# Designing an antibody against the glycine cleavage system H protein

The target is the lipoyl-binding domain of the glycine cleavage system H protein from Phenylobacterium zucineum.

Target sequence: VATIGITAHAAEQLGDVVFVEVPEVGRQVKAGDAFAVVESVKAASDVYAPVTGEVVEANEALSGAPETVNAEPEAGGWFAKVR

Starting antibody Fv, with its heavy chain (HC) and light chain (LC) each numbered sequentially: VH: QVQLQESGPGLVKPSQTLSLTCSFSGFSLDDSSVAVGWIRQPSGKGLEWLAHIRSSGLTKYNPSLKSRLTISKDTSKNQVSLKITSVTAADTAVYFCARNVGGYRGADSWGQGTLVTVSS VL: DIQMTQSTSSLSASVGDRVTITCRASQSINNYLNWYQQKPGKAVKLLIYWASNLESGVPSRFSGSGSGTDYTLTISSLQQEDFATYFCQQGFKLPFTFGQGTKLEIK

Structure prediction before any mutation:
Amino acid sequence: VATIGITAHAAEQLGDVVFVEVPEVGRQVKAGDAFAVVESVKAASDVYAPVTGEVVEANEALSGAPETVNAEPEAGGWFAKVR
Amino acid sequence: QVQLQESGPGLVKPSQTLSLTCSFSGFSLDDSSVAVGWIRQPSGKGLEWLAHIRSSGLTKYNPSLKSRLTISKDTSKNQVSLKITSVTAADTAVYFCARNVGGYRGADSWGQGTLVTVSS
Amino acid sequence: DIQMTQSTSSLSASVGDRVTITCRASQSINNYLNWYQQKPGKAVKLLIYWASNLESGVPSRFSGSGSGTDYTLTISSLQQEDFATYFCQQGFKLPFTFGQGTKLEIK
């Protein structure tokens, strides 16, 4: 099971994140597919799956607290878990 | 110039599947973070959000209707489709498609709407 | 579901009046609040997004304010073309629910 998010560098480059949309649990993704969205007032960016598999968990807390992507990009700021 | 146009059957019998198509111009669903979604309005009533699909293929559905809804896109035709299975009179409404750019900006362009009546 | 309540279903006003329309969410929505204008036979028009940002092309007499659960649309000097139904919508959690609408009518 891979935990997917963006790097601290990518979060810094985006600036303050104001919106996140995570995939639905059960979605099948292929490596390279866009499967989530992260948006700051500066830019919106697709998040690409680094692996092929099924989404088994999605971090729905981010929709209510998108700034977590900036604050904890490698911890609480994860987007999805893919098997 | 962004434009969206709904097309649908007008009249559908109960228990059948309602199929709707949104044809749009002035933007493409291959742009990052763009979504097209569906909203409906029963006569004299408020608006109900149904579903959207993003350029990435990411889909979201109204949870109360999710088992009956399917949204899909055809990027080469600039079209988004919605199917609603097992329709009843409660599905009679004007159906709108609309575009969202990004996530926090709301639906900035809407079609004129198409009336669908569910009746025997 | 987050319920969006517009306590006034109908409001009468005259051209030139300052008009406020209120919208209350059943829980905090962190400014993920949009305002729309609907006229019969016309496409719905986005006025305000993210509580207070004016959509491009919308006249400056429209403004939005509020936070948490309580949000307001203000029209500073009502014009003839502003008679319409106004809806709020939260974009915070699925499903992205709308208020019931406030119909603004000629007094």

Nothing here has been measured in a lab: every structure and every effect on binding is a model's prediction.

## The loops facing target Val18, Glu21 and Glu39

Q: What impact do HC H52R and LC Y32I together have on binding strength?

A: Predicted strength decreases. In the starting design, HC His52 hydrogen-bonds to target Glu21, while LC Tyr32 rests against target Val18 and bonds to its backbone. Isoleucine lacks tyrosine's hydroxyl, but the variant cannot be placed reliably on the target, and neither mutation can be singled out. The start remains the working design, on which each variant is built until a better one replaces it.

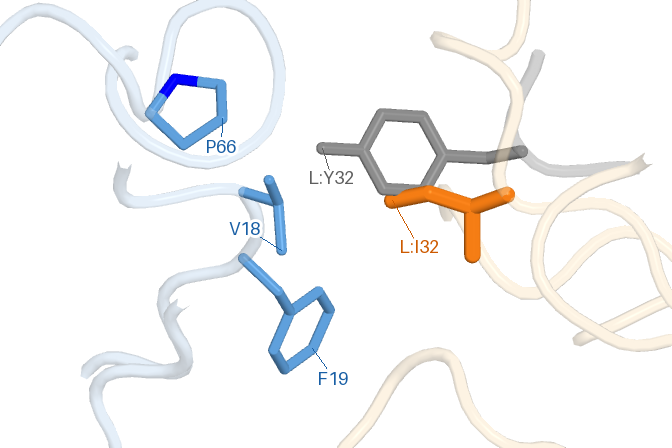
LC Y32I near target Val18, Phe19 and Pro66, with the old side chain in gray, the new one in orange and target residues in blue. Dashes in these pictures mark polar contacts in a single prediction; the text counts only contacts that most of the models share.

Q: In what direction, if any, does HC G102N move binding?

A: Downward, the model predicts. HC Gly102 only grazes target Glu39, and with asparagine no dependable binding arrangement emerges. The loop may need glycine's small size or flexibility, and the glycine stays.

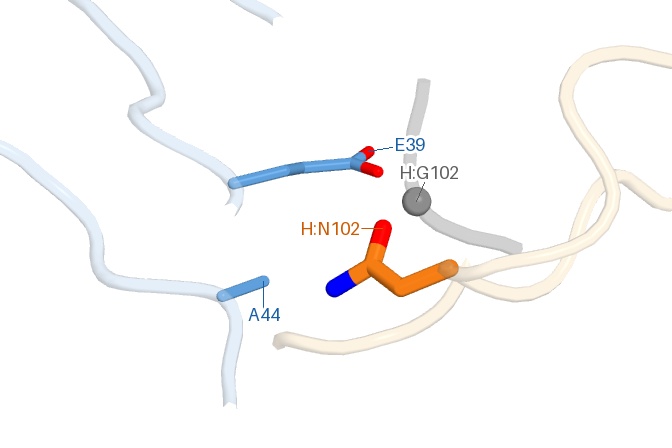
HC G102N beside target Glu39 and Ala44.

Q: Do HC K60M and HC Y104N leave binding unchanged?

A: No, predicted binding goes down, and both are dropped. HC Lys60 lies against target Glu21 and bonds to the Val22 backbone, while HC Tyr104 covers target Val18 and Glu39. Methionine cannot donate that bond and asparagine offers less surface. Either could matter, though the new contacts are too uncertain to read.

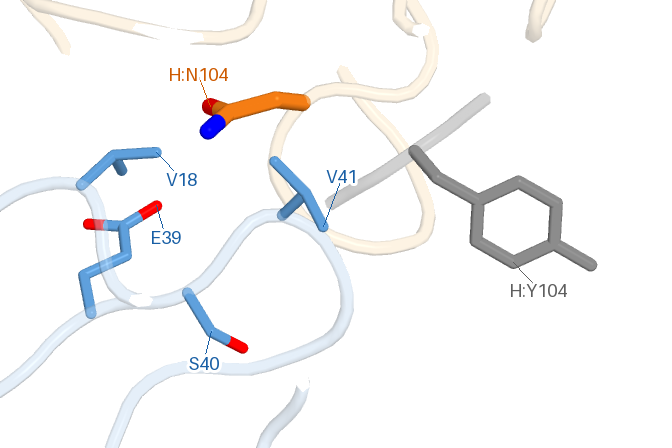
HC Y104N near target Val18, Glu39 and Val41, with the old binder overlaid on the new pose.

## CDR-H2 and CDR-L3

Q: Do HC L58N and HC K60R reduce how well the binder holds the target?

A: No, the modelled hold becomes firmer, and both enter the working design. HC Leu58 leans on target Glu21 and Pro23; asparagine keeps Pro23 and adds hydrogen bonds to Arg27 and the Phe35 backbone. HC Arg60 retains lysine's bond to target Val22 and forms a salt bridge with target Glu60. Elsewhere, HC Ser33 gains contacts with target Val37 and Asp46, and HC Thr59 bonds to target Glu24. The richer polar network plausibly explains the pair's gain.

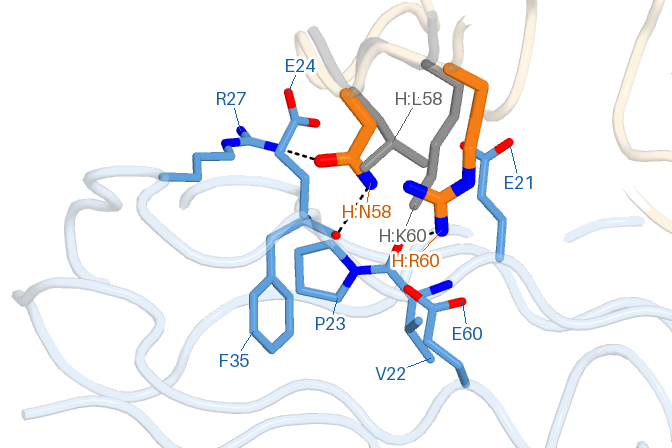
HC L58N and HC K60R among target Glu21, Val22, Pro23, Arg27, Phe35 and Glu60.

Q: Is the binder improved by LC L94A?

A: It appears not; computed binding worsens, so leucine stays. Neither side chain touches the target consistently, suggesting an indirect effect. Although the heavy chain gains contacts elsewhere, HC Arg60 loses its salt bridge with target Glu60.

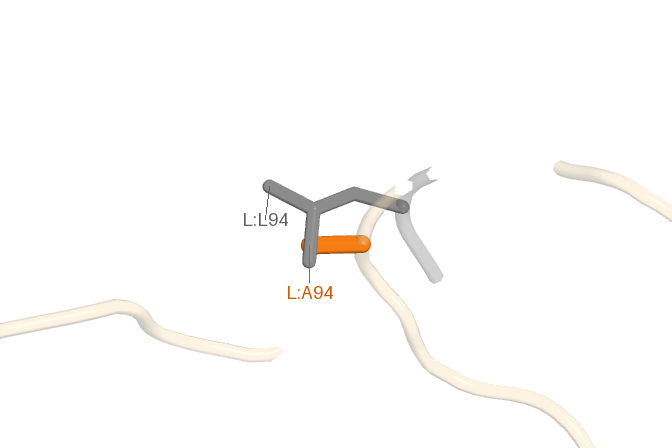
LC L94A, with no target residue close enough to draw.

## CDR-H1 and its neighbours

Q: How does HC A35I affect binding strength?

A: Predicted strength falls sharply, and the variant is set aside. HC Ala35 has no lasting target contact and the variant has no trustworthy pose, so contacts offer no explanation. The branched side chain may crowd its present neighbours.

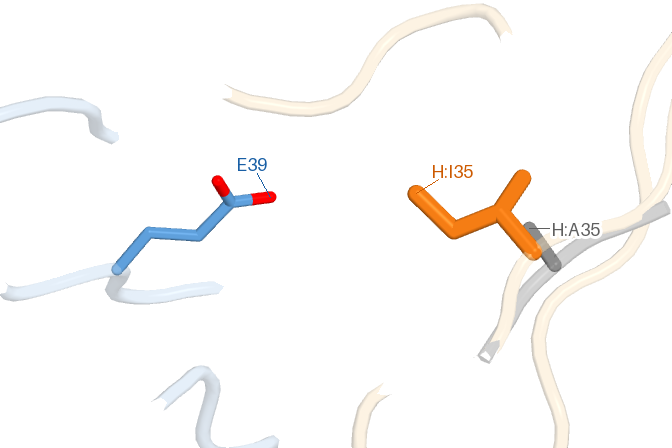
HC A35I near target Glu39, with the old binder overlaid on the new pose.

Q: Which way, if any, do HC S33K and HC N58V move binding?

A: Steeply downward in the prediction, so neither is kept. HC Ser33 nestles against target Val37 and Ala44 and bonds to Asp46, while HC Asn58 bonds to target Arg27 and Phe35. The model cannot settle on a placement for the variant. Lysine's charge may fit poorly, or asparagine's hydrogen bonds may be missed.

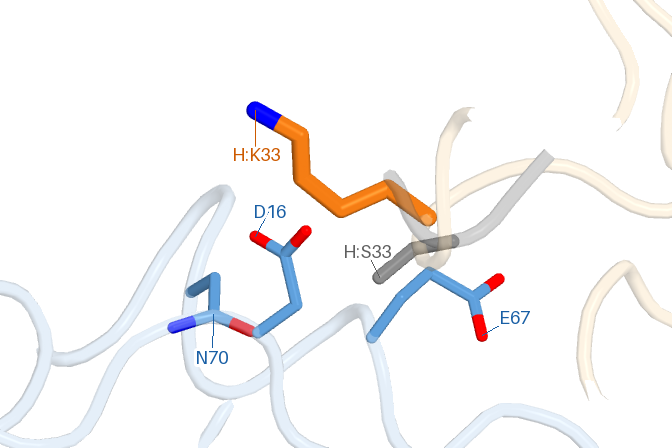
HC S33K with target Asp16, Glu67 and Asn70, the old binder overlaid on the new pose.

Q: Do HC S33M, HC A35I and LC F96N leave binding unchanged?

A: No, predicted binding goes up, and all three join the working design. HC Met33 gives up serine's bonds to target Asp46 and lies across Ala43 and Ala44, a natural surface for a nonpolar side chain. The binder shifts: HC Arg54 gains a salt bridge to target Glu39, HC Ser56 switches from target Arg27 to Asp46, and HC His52 loses its bond to target Glu21.

Neither HC position 35 nor LC position 96 steadily touches the target, before or after. HC A35I is very costly alone, so its companions or the shifted pose probably accommodate it.

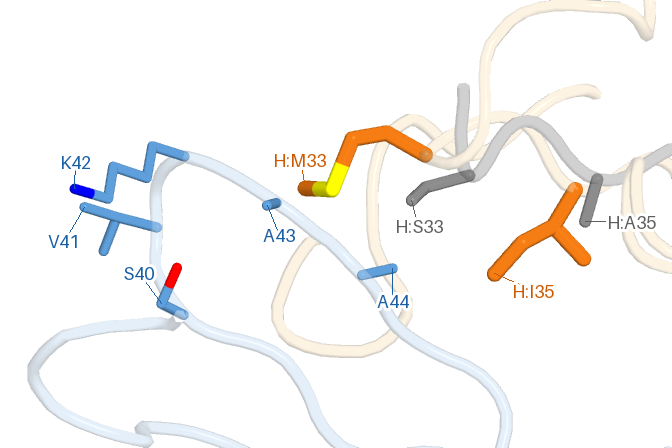
HC S33M and HC A35I beside target Ser40 through Ala44, with the old binder overlaid on the new pose.

## The light-chain loops and HC position 60

Q: Do HC R60K, LC N30S and LC Y32F loosen the hold on the target?

A: Yes, the predicted hold is reduced, and the working design stands. HC Lys60 loses arginine's salt bridge to target Glu21 and its bond to Val22, yet stays near the positive Arg27. LC Ser30 loses asparagine's bond to the target Gly64 backbone. LC Phe32 still meets target Phe19 but has no hydroxyl for the Val18 backbone. Each mutation removes a polar contact, so any could contribute.

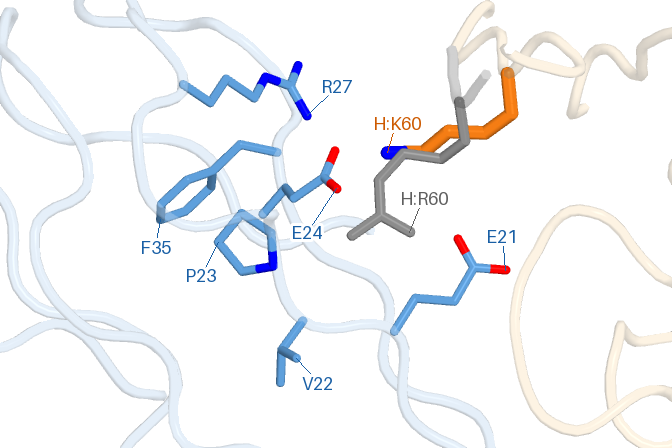
HC R60K near target Glu21, Val22 and Arg27.

Q: Does LC N30L improve the binder?

A: Apparently not; modelled binding worsens, and asparagine stays. Leucine merely brushes target Gly64, where asparagine bonds to the backbone. Among other rearrangements, HC Arg54 loses its bridge to target Glu21. This spot seems to favor a hydrogen-bonding side chain with enough reach.

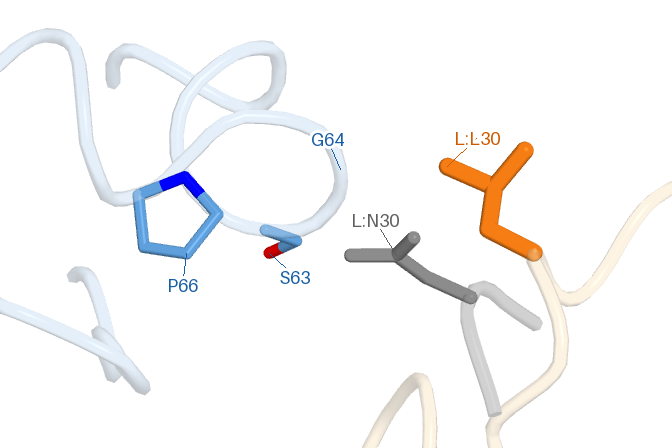
LC N30L beside target Ser63, Gly64 and Pro66.

Q: What is the impact of HC R60Y, LC Y32D and LC K93R?

A: Computed binding strength decreases greatly, and none is kept. HC Tyr60 trades arginine's contacts with target Glu21 and Val22 for Val37 and Asp46. LC Asp32 loses tyrosine's bond to target Val18 and hardly reaches Phe19. LC Arg93 turns a glancing contact with target Glu60 into a salt bridge, but LC Trp50 and LC Phe92 come away from target Val18 and Gly64. The losses apparently outweigh the gains.

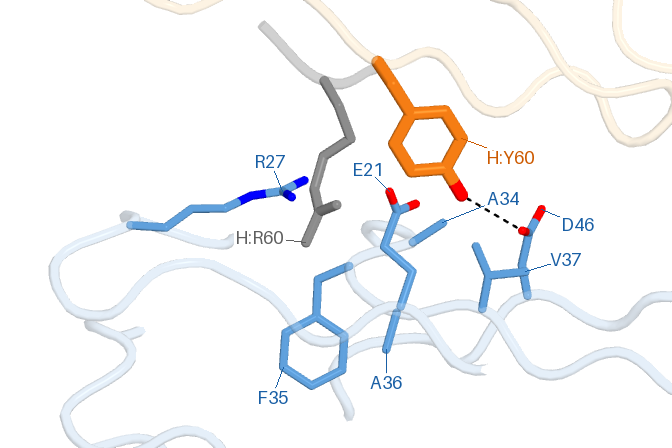
HC R60Y among target Glu21, Arg27, Val37 and Asp46.

## Around target Glu21 and the stretch from Val37 to Asp46

Q: In what direction, if any, does HC M33L move binding?

A: Predicted binding stays about where it is, and methionine is retained. Leucine covers the same target Ala43 and Ala44 and adds Lys42, while other contacts come and go. Either nonpolar side chain seems to serve.

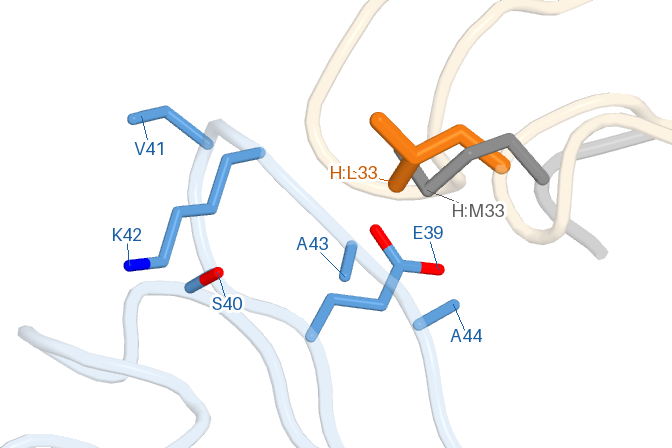
HC M33L against target Lys42, Ala43 and Ala44.

Q: Does HC R54Q leave binding unchanged?

A: No, predicted binding drops a long way, so arginine stays. HC Arg54 bridges target Glu21 and Glu39 while lying against Val37; with glutamine, no reliable complex is found. The shorter, neutral side chain probably sacrifices both packing and charge pairing.

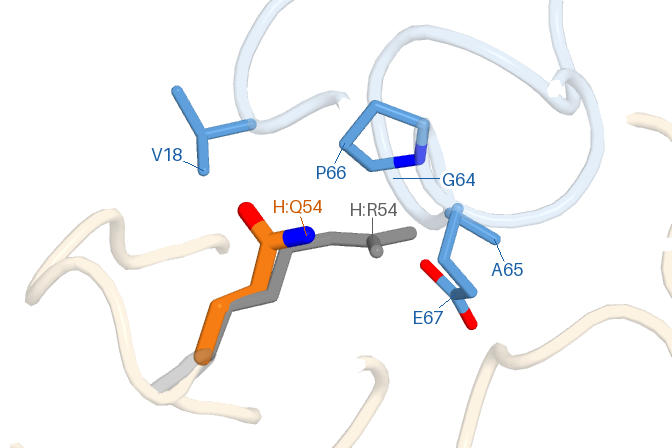
HC R54Q with target Val18 and Gly64 through Glu67, the old binder overlaid on the new pose.

Q: Does HC H52K weaken the binder's hold?

A: No, the hold is predicted to become firmer, and lysine enters the working design. HC His52 scarcely reaches target Glu21 in this pose, whereas lysine forms a salt bridge with it, likely helped by its length and charge. HC Arg54 releases that glutamate and keeps target Glu39.

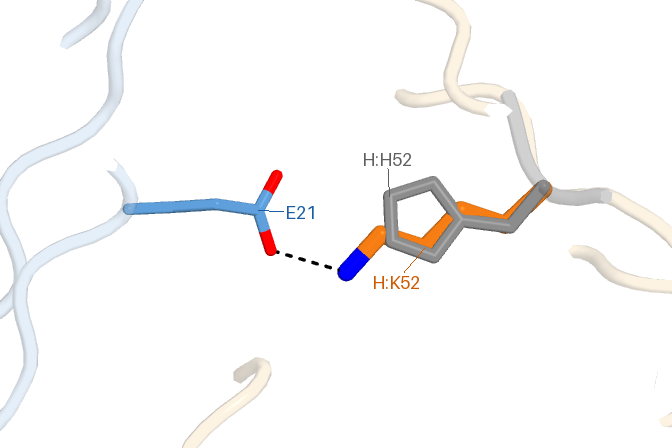
HC H52K beside target Glu21.

Q: Is the binder improved by HC I35R with HC Y104V?

A: It appears not; computed binding is about the same, and neither is adopted. HC Arg35 makes a salt bridge to target Glu39, which isoleucine only skims. HC Val104 keeps tyrosine's contacts with target Val18 and Phe19 but loses Val41 and the backbone bond to Glu39. Gain and loss may cancel.

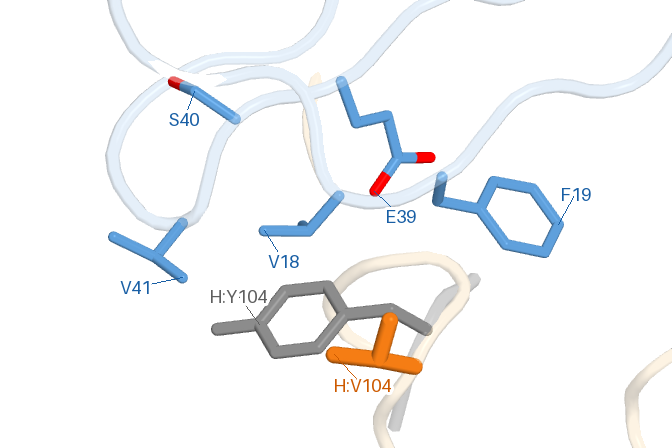
HC Y104V near target Val18, Phe19, Glu39 and Val41.

Q: What does HC G57D do to binding strength?

A: Predicted strength increases slightly, and the mutation is carried forward. Neither residue has a persistent target contact, but neighbouring HC Asn58 gains a bond to the target Ala36 backbone. A subtle adjustment of the loop may be responsible.

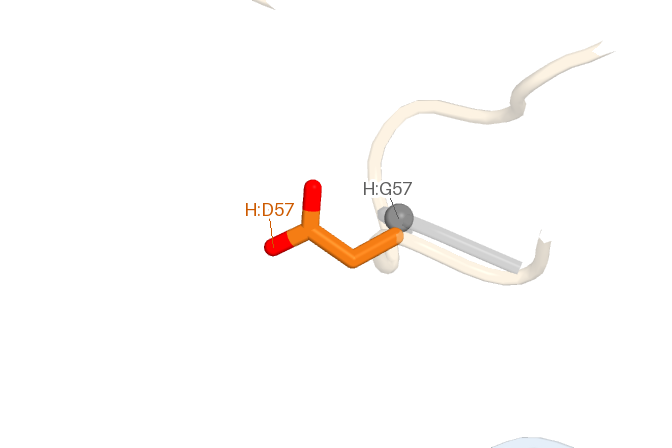
HC G57D, with no target residue close enough to draw.

Q: Which way, if any, does HC G103R move binding?

A: Far downward, by prediction, so glycine stays. Arginine keeps the backbone bond to target Glu39 and adds contact with Phe19 and a salt bridge to Glu21. However, HC Tyr104 loses target Phe19, and HC Asn58 loses its bond to target Ala36. The newcomer may displace better packing to reach a glutamate that already has partners.

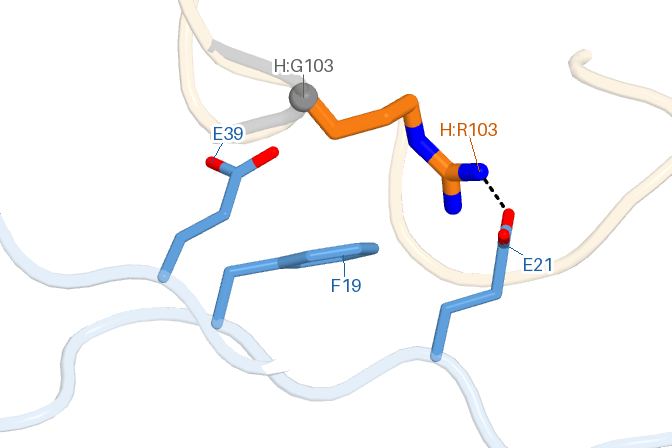
HC G103R among target Phe19, Glu21 and Glu39.

Q: Do HC R54W, LC F92H and LC L94K leave binding unchanged?

A: Yes, roughly unchanged in the model, and the working design stands. HC Trp54 loses arginine's bridge to target Glu39 but presses against Val37 and Glu21. LC His92 keeps phenylalanine's contact with target Ser63 but not Gly64, and LC Lys94 swaps leucine's packing against target Glu21 for a salt bridge. Tryptophan's bulk or the added lysine may make up for the missing arginine.

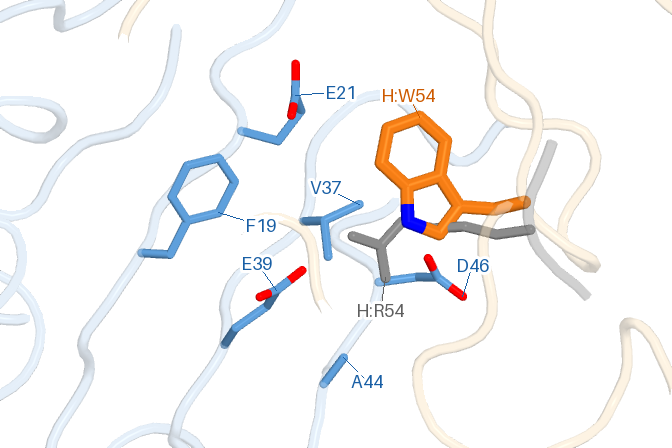
HC R54W near target Glu21, Val37 and Glu39.

## The whole interface

The best design carries HC S33M, A35I, H52K, G57D, L58N and K60R, plus LC F96N. It is predicted to bind far better than the start, and its interface is modelled with confidence.

Final sequence: VH: QVQLQESGPGLVKPSQTLSLTCSFSGFSLDDSMVIVGWIRQPSGKGLEWLAKIRSSDNTRYNPSLKSRLTISKDTSKNQVSLKITSVTAADTAVYFCARNVGGYRGADSWGQGTLVTVSS VL: DIQMTQSTSSLSASVGDRVTITCRASQSINNYLNWYQQKPGKAVKLLIYWASNLESGVPSRFSGSGSGTDYTLTISSLQQEDFATYFCQQGFKLPNTFGQGTKLEIK

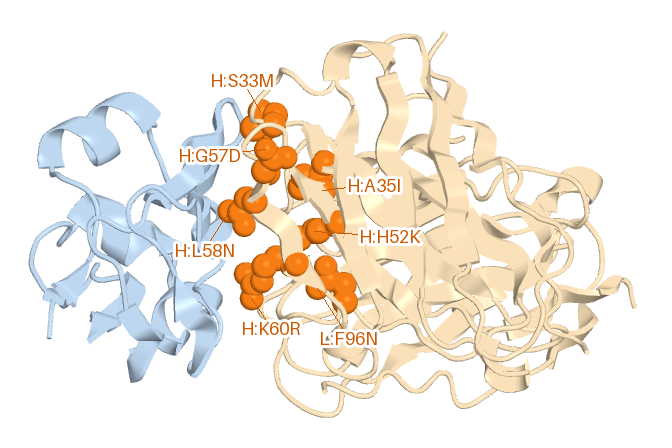
The final complex, with the target in pale blue, the binder in pale orange and side chains that differ from the start as orange spheres.

The predictions favor long, positive side chains facing the target's glutamates: HC Lys52 and HC Arg60 at Glu21, and HC Arg54 at Glu39. HC Lys66 also pairs with target Glu24, though it is never varied. Nearby, the small polar HC Ser56 and HC Asn58 supply hydrogen bonds to target Asp46.

Nonpolar surface is favored on either side, with methionine or leucine at HC position 33 over target Ala43 and Ala44, and HC Tyr104, LC Tyr32 and LC Trp50 around target Val18 and Phe19. The model also prefers LC Asn30 for the target Gly64 backbone, and leucine over alanine at LC position 94.

The predictions argue against enlarging HC Gly102 or HC Gly103, shortening HC Arg54 to glutamine, or removing the light chain's hydrogen bonds to the target backbone. An extra salt bridge is no guarantee of better predicted binding, especially when existing packing is lost along the way.